User: A phenylalanine sits among the polar and oily side chains of a helical face on my target, a flagellar protein from Parvularcula. I have a 64-residue minibinder to work from.

Target: MGLRLRLRPNERIIVNGCVLTNGDRRNTITVSSFGQVLRGKYVLQPEDAKTPIRRLYFTIQMLLISGCDDKMLRHASKLGAFVFTHMEDDDERADLLQAMDMVHLRDFYKALVKLHPLLELGQEAEEATEVPSELEAENQAFHAAVQERMTSKSMERAHG

Starting binder: MEKIIEKLFKRLERILKQASGENREKIEEMIEELREMAKNDPSKALVFLFRFYIEFKFAAAEER

Predicted structure:
């Protein structure tokens, strides 16, 4: 038993991180063993990645395809933080948090599945709550203090 | 908002359980600061909690 897929002309699907592009005609393929398949609405096109949450989704999709790049992972983390800051609903925040946990565990497929419902709910993301400049400055100072504490776990903080 | 703040604190407490020595004390102090912030301004605390958690997890991954 396998998964039968009727592919439209030039349709792109992702199977276990591999991008497959159908030819010029309708074709049917069978995925004979179990695998992670993304198709149709679950494969975001570059031109559809205009909002912050869609940019996050697309970045994670690229991580799935490319096998993980540290720069891209850092970008996904920054995008995740930005999206989280502009969310208003706690259930959406919880879903994003779970998705980011999956990203850090390098389970990009599950992260995409978790995020997809949020793409439809991310209307008018540009009107999300703006962080006051004072809060952003405090966030940066807090972030810097955390980084300093982590980097100072060397000899000079030995038992002060 | 209270539910998501609790989820973030639970994640930070898990990190604290794995920390030892001076790192544990530093993380504990940060968590206490964030708890006080959450009492006074939950919206501000939420932003700081999420960014702290994500940045900590990212930094830990880079060390490995």
């Amino acid at each position: 038993m396998g998964l039968r897929l009727r592919l439209r002309p030039n349709e792109r699907i992702i199977v276990n991180g591999c991008v497959l592009t159908n030819g010029d005609r309708r074709n049917t393929i069978t995925v004979s063993s179990f695998g992670q398949v993304l198709r149709g609405k679950y494969v975001l096109q570059p031109e559809d990645a205009k909002t912050p949450i869609r940019r996050l989704y697309f970045t994670i999709q690229m991580l799935l395809i490319s096998g993980c790049d540290d720069k891209m992972l850092r970008h996904a983390s920054k995008l995740g933080a930005f999206v989280f800051t502009h969310m208003e609903d706690d259930d959406e925040r919880a879903d994003l948090l779970q998705a980011m946990d999956m990203v850090h565990l390098r389970d990009f497929y599950k992260a995409l599945v978790k995020l997809h419902p949020l793409l439809e709910l991310g209307q008018e993301a540009e009107e999300a709550t703006e962080v006051p400049s004072e809060l952003e400055a405090e966030n940066q100072a807090f972030h810097a203090a955390v980084q300093e504490r982590m980097t100072s776990k060397s000899m000079e903080r030995a038992h002060g | 908002m209270e539910k998501i703040i609790e989820k973030l604190f639970k994640r930070l407490e898990r990190i604290l359980k794995q920390a030892s020595g001076e790192n544990r004390e530093k993380i504990e102090e940060m968590i206490e600061e964030l708890r006080e912030m959450a009492k006074n301004d939950p919206s501000k605390a939420l932003v700081f909690l999420f960014r702290f958690y994500i940045e900590f997890k990212f930094a830990a991954a880079e060390e490995r």

Expert: All structures and binding effects here are computed estimates, untested by experiment. The starting binder has no reliably modelled position on the target.

User: The first swap is glutamate 63 to alanine, in the binder's third helix, with no known contacts to go on. Would this variant beat the start?

Expert: Probably not; they'd be even in predicted binding. Ala63 finds no lasting contact with the target, so this position seems to matter little. The start remains the current lead.

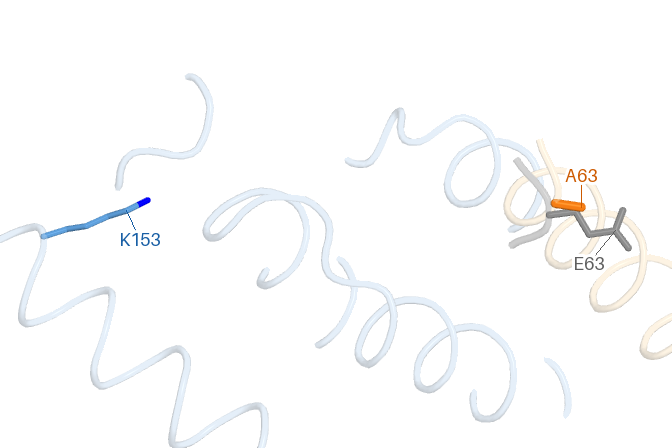
Glutamate 63 to alanine near target Lys153, with the old side chain gray, the new one orange and target residues blue. The close-ups each come from a single predicted structure, whose polar contacts are dashed; a bond that most other predictions lack is treated as absent in the text.

User: Next door, glutamate 62 has no established partner either. Does glutamate 62 to leucine reduce binding?

Expert: No, it increases predicted binding, and this variant becomes the current lead. Leu62 rests against the target's Asp70. A glutamate there would bring two negative charges together, so leucine may remove repulsion while adding packing.

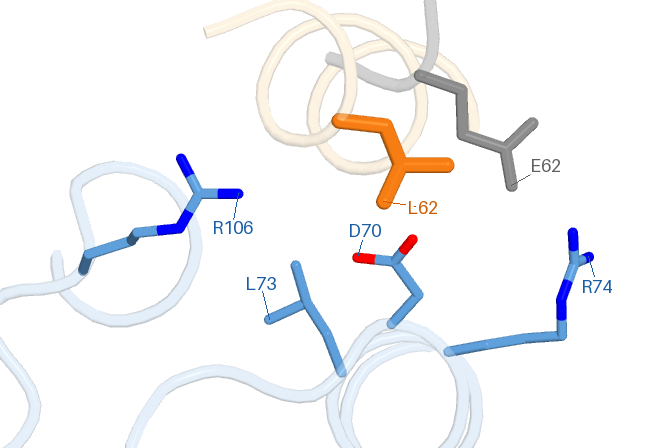
Glutamate 62 to leucine, with target Asp70, Leu73, Arg74 and Arg106.

User: Now lysine 10 to glutamate together with isoleucine 54 to serine. Lys10, in the first helix, has no persistent contact; Ile54, in the third, touches the target's Ser77, Met100 and His104. Beneficial, detrimental or neutral?

Expert: Detrimental in the prediction, and strongly so. The binder no longer settles in a dependable position. Serine may fill too little space, or the charge reversal may disturb the binder; the pairing prevents blaming either.

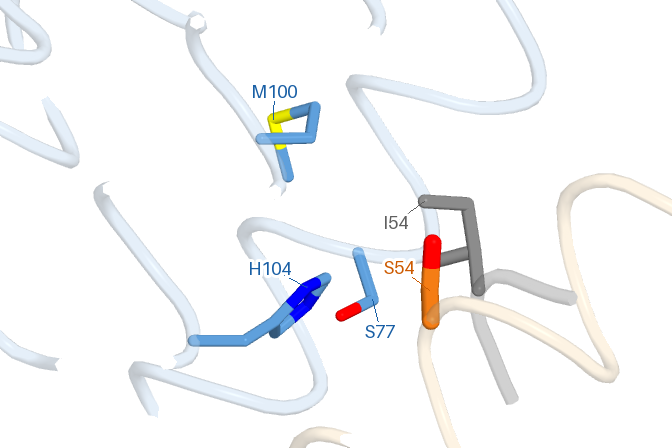
Isoleucine 54 to serine, with target Ser77, Met100 and His104.

User: Take methionine 1 to serine plus isoleucine 4 to leucine. Met1 has a backbone hydrogen bond with the target's Asp90, and Ile4, in the first helix, lies against its Phe84, Asp90, Arg93 and Ala94. Is this likely to be harmful?

Expert: No, it is predicted to be beneficial, and both swaps enter the current lead. Ser1 keeps the hydrogen bond, while Leu4 keeps the same neighbours except Asp90. Leucine suits helices and serine often caps their starts, so either could help.

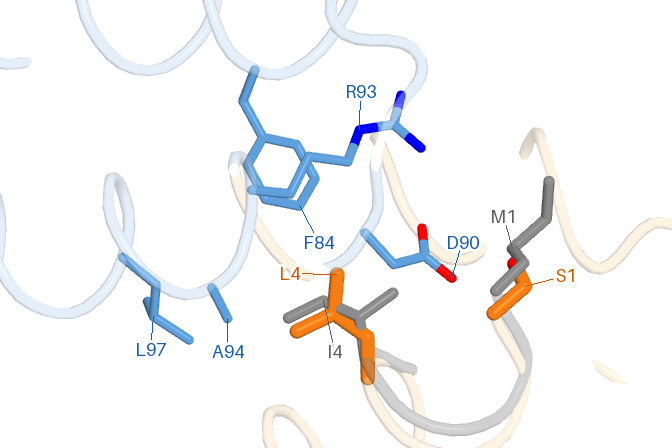
Isoleucine 4 to leucine and methionine 1 to serine, with target Phe84, Asp90, Arg93 and Ala94.

User: How does isoleucine 54 to asparagine affect affinity, given Ile54's packing against the target's Ser77, Met100 and His104?

Expert: Predicted affinity increases, making this the current lead. Asn54 hydrogen-bonds to both the side chain and backbone of Ser77, which isoleucine's hydrocarbon side chain cannot do. That apparently outweighs the packing given up, including the binder's Phe50 against target Leu96.

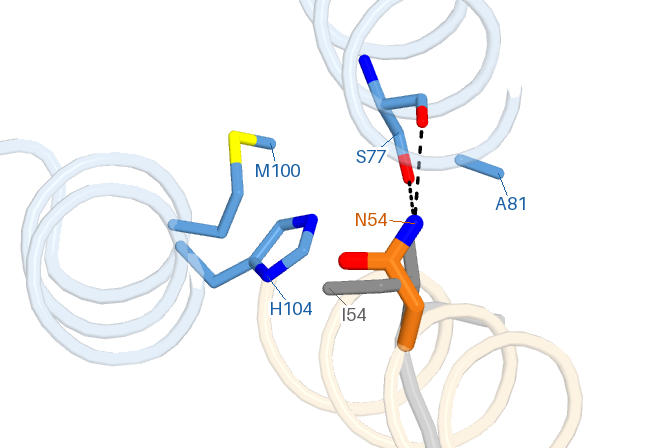
Isoleucine 54 to asparagine, with target Ser77, Ala81, Met100 and His104.

User: The first helix's Arg11 leans on target Leu97 and forms a salt bridge with Asp101. Is the binder worse after arginine 11 to lysine?

Expert: No, it is expected to bind about the same, so the current lead stands. Lys11 preserves both interactions, suggesting that either long, positive side chain will serve.

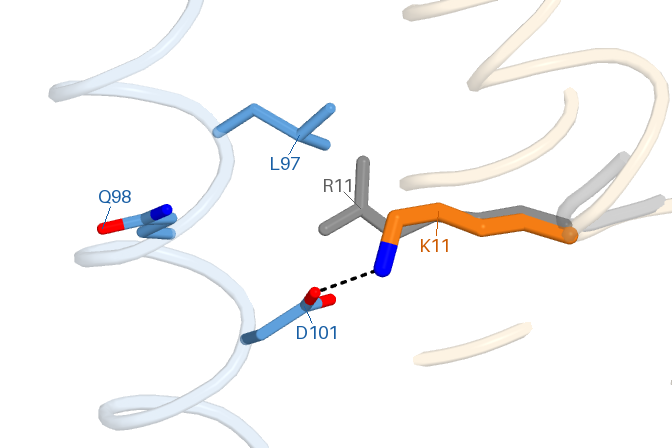
Arginine 11 to lysine, with target Leu97, Gln98 and Asp101.

User: In the third helix, Lys57 touches the target's His104. Would a lysine 57 to arginine variant beat the current lead?

Expert: Probably not; the predictions are level, and lysine stays. Arg57 keeps His104 and reaches target Asp101, adding packing, a salt bridge and a backbone hydrogen bond. The contacts don't explain why this brings no gain.

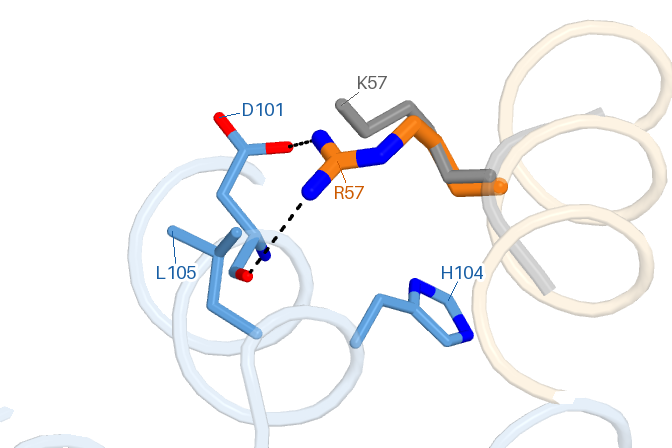
Lysine 57 to arginine, with target Asp101, His104 and Leu105.

User: The binder's neighbouring Phe58 lies across target Leu73, Arg74, Ser77 and His104. Does phenylalanine 58 to histidine reduce binding?

Expert: Yes, it reduces predicted binding. His58 touches the same residues, but its smaller, more polar ring probably covers Leu73 and the hydrocarbon stem of Arg74 less well.

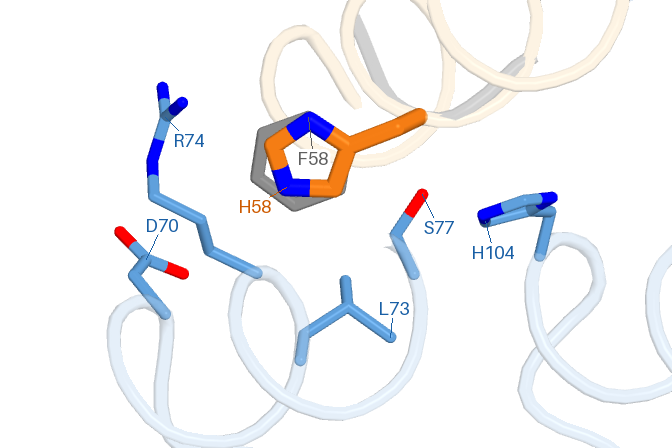
Phenylalanine 58 to histidine, the old binder laid onto the new pose, with target Leu73, Arg74, Ser77 and His104.

User: Which label fits arginine 11 to proline, at the residue that engages target Leu97 and Asp101: beneficial, detrimental or neutral?

Expert: Detrimental, with a large predicted loss. Pro11 holds no stable contact and the binder shifts. Its Lys7 now meets target Leu97 and its Ser43 hydrogen-bonds to Arg93, while its Phe58 leaves Ser77. Proline removes the salt bridge and probably distorts the first helix too.

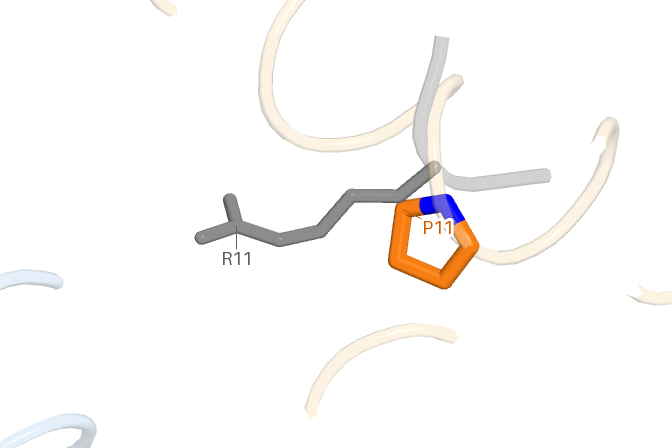
Arginine 11 to proline, with the old binder laid onto the new pose and no target residue close enough to draw.

User: Phe50, in the third helix, sits against the target's Gly80, Ala81, Phe84 and Leu97. Is phenylalanine 50 to leucine likely to be harmful?

Expert: Yes, the prediction is very harmful, and no reliable binding position remains. Glycine and alanine leave room on the target's surface, which a broad ring presumably fills better than leucine.

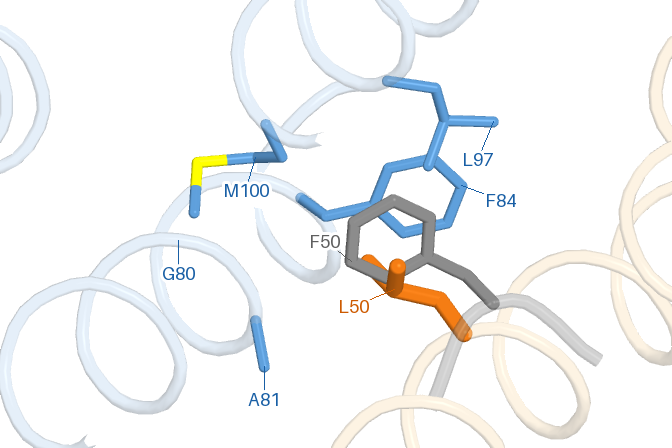
Phenylalanine 50 to leucine, with target Gly80, Ala81, Phe84 and Leu97.

User: What does asparagine 54 to leucine do to affinity? Asn54 is the one hydrogen-bonded to target Ser77.

Expert: Predicted affinity decreases sharply. Leu54 contacts target Ala81 and Met100 instead, the binder moves, and its Phe50 trades target Gly80 for Leu96. Isoleucine also lacks those hydrogen bonds but was tolerated earlier, so leucine's shape may be part of the problem.

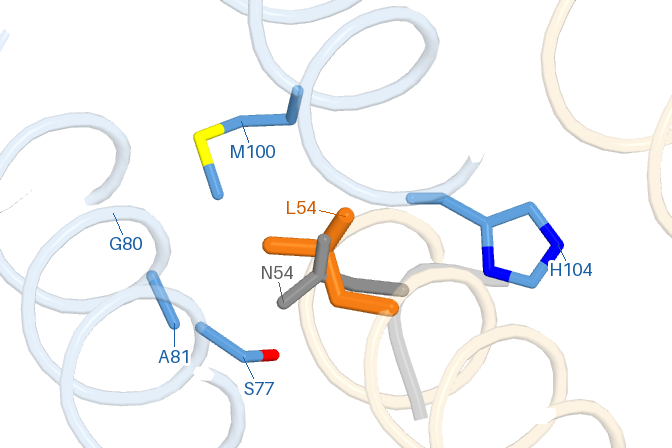
Asparagine 54 to leucine, with target Ser77, Ala81, Met100 and His104.

User: The binder's Leu4 nestles against target Phe84, Arg93 and Ala94. Is it a worse binder after leucine 4 to alanine?

Expert: Yes, it is predicted to bind far worse, and its placement becomes uncertain. Alanine's methyl group probably cannot reach that patch, leaving the first helix poorly anchored.

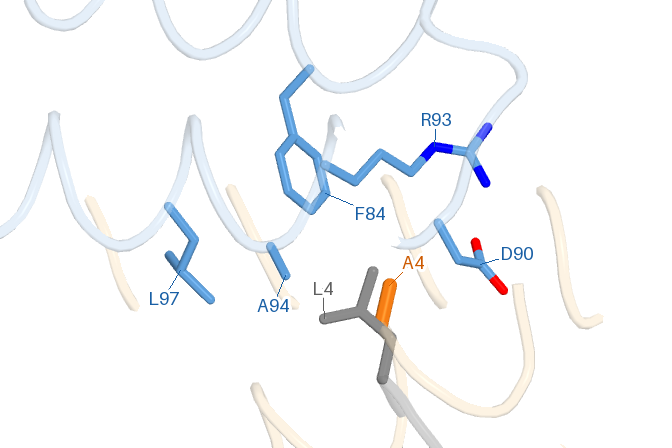
Leucine 4 to alanine, with target Phe84, Arg93 and Ala94.

User: Ser1 has that backbone hydrogen bond with target Asp90. Would a serine 1 to glutamate variant beat the current lead?

Expert: Probably not; its predicted binding falls short. The hydrogen bond survives, but Glu1 brings negative charge near Asp90, a plausible penalty. Farther away, the binder's Phe58 loses target His104.

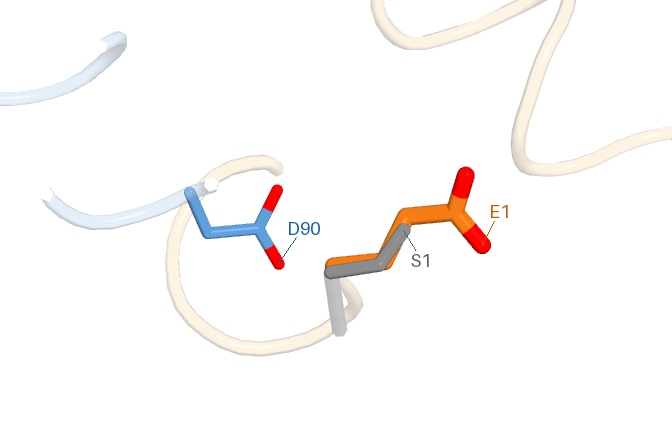
Serine 1 to glutamate, with target Asp90.

User: Consider asparagine 54 to phenylalanine with phenylalanine 58 to glutamine. Asn54 bonds to target Ser77, and Phe58 covers Leu73, Arg74, Ser77 and His104. Does the pair reduce binding?

Expert: Yes, it greatly reduces predicted binding. Phe54 lies against target Leu97, Met100, Asp101 and His104, while Gln58 retains only Arg74. The binder shifts, its Lys57 gaining a salt bridge with Asp101 and its Ala61 losing His104 and Arg106. Both residues abandon Ser77, and either swap could be responsible.

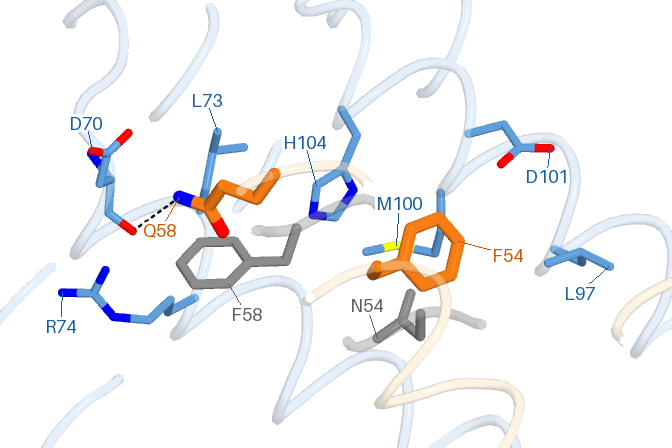
Phenylalanine 58 to glutamine and asparagine 54 to phenylalanine, with target Leu73, Arg74, Leu97, Met100, Asp101 and His104.

User: Is phenylalanine 50 to valine, at the ring facing target Gly80, Ala81, Phe84 and Leu97, beneficial, detrimental or neutral?

Expert: Severely detrimental, according to the prediction. As with leucine, no trustworthy binding position emerges, suggesting that oiliness is insufficient here without the ring's size and shape.

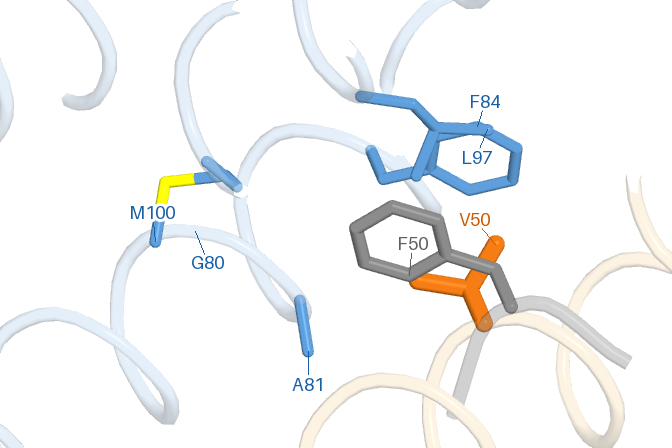
Phenylalanine 50 to valine, with target Gly80, Ala81, Phe84 and Leu97.

User: The third helix's Tyr53 touches target Leu97 and Asp101, and hydrogen-bonds to the latter. Is tyrosine 53 to tryptophan likely to be harmful?

Expert: Yes, likely harmful to predicted binding. Trp53 spreads onto target Met100 and His104 as well, but loses the Asp101 hydrogen bond. The binder's Asn54 gains a hydrogen bond to His104, while its Phe58 loses that residue. The extra bulk seemingly cannot replace tyrosine's hydroxyl.

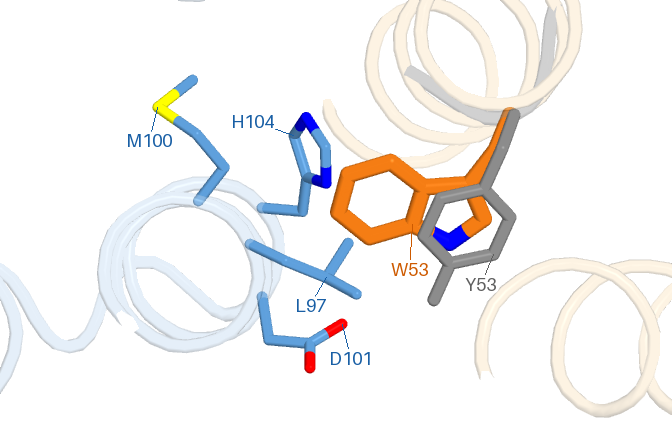
Tyrosine 53 to tryptophan, with target Leu97, Met100, Asp101 and His104.

User: How does affinity respond to valine 47 to isoleucine plus asparagine 54 to isoleucine? In the third helix, Val47 touches target Thr85 and Asn54 bonds to Ser77.

Expert: Predicted affinity decreases. Ile47 keeps Thr85, and Ile54 again packs against target Ser77, Met100 and His104. The binder shifts, and its Phe58 loses His104. Undoing the earlier gain from asparagine could account for this, though Ile47's own effect is unknown.

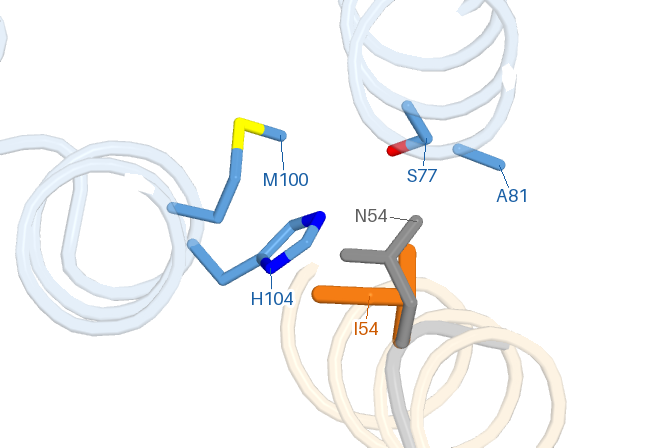
Asparagine 54 to isoleucine, with target Ser77, Ala81, Met100 and His104.

User: Which design is best overall?

Expert: The one combining glutamate 62 to leucine, methionine 1 to serine, isoleucine 4 to leucine and isoleucine 54 to asparagine. It is predicted to bind far better than the start, with a confidently modelled interface.

Its sequence: SEKLIEKLFKRLERILKQASGENREKIEEMIEELREMAKNDPSKALVFLFRFYNEFKFAAALER

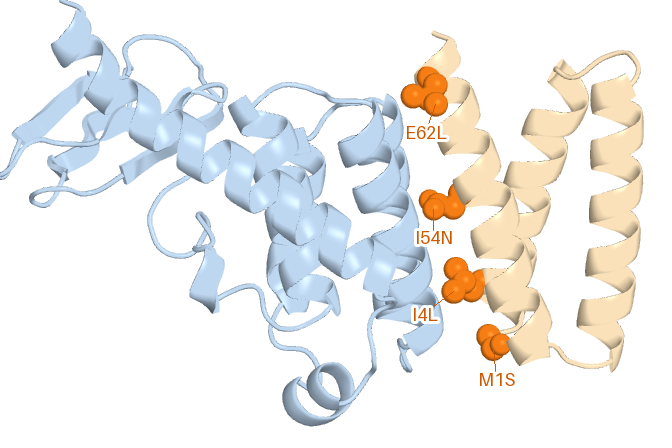
The whole final complex, target pale blue and binder pale orange, with side chains that differ from the start as orange spheres.

User: What does this target want from a binder?

Expert: The predictions favor hydrophobic anchors with well-placed polar partners. The binder's Phe50 fills the space by target Gly80, Ala81 and Phe84, its Leu4 covers Phe84, Arg93 and Ala94, and its Phe58 covers Leu73 and Arg74. Binder Leu8, Leu46, Val47 and Ala61 add packing, though their individual importance is untested.

Target Ser77 is best served by asparagine at binder position 54. Target Asp101 suits tyrosine at 53 and arginine or lysine at 11. Near target Asp70 and Asp90, the predictions prefer uncharged residues, Leu62 and Ser1, to glutamate.

They disfavor shrinking the anchors, proline at 11, tryptophan at 53 and bulky hydrophobic residues at 54. Extra contacts, as with arginine at 57, do not by themselves improve predicted binding.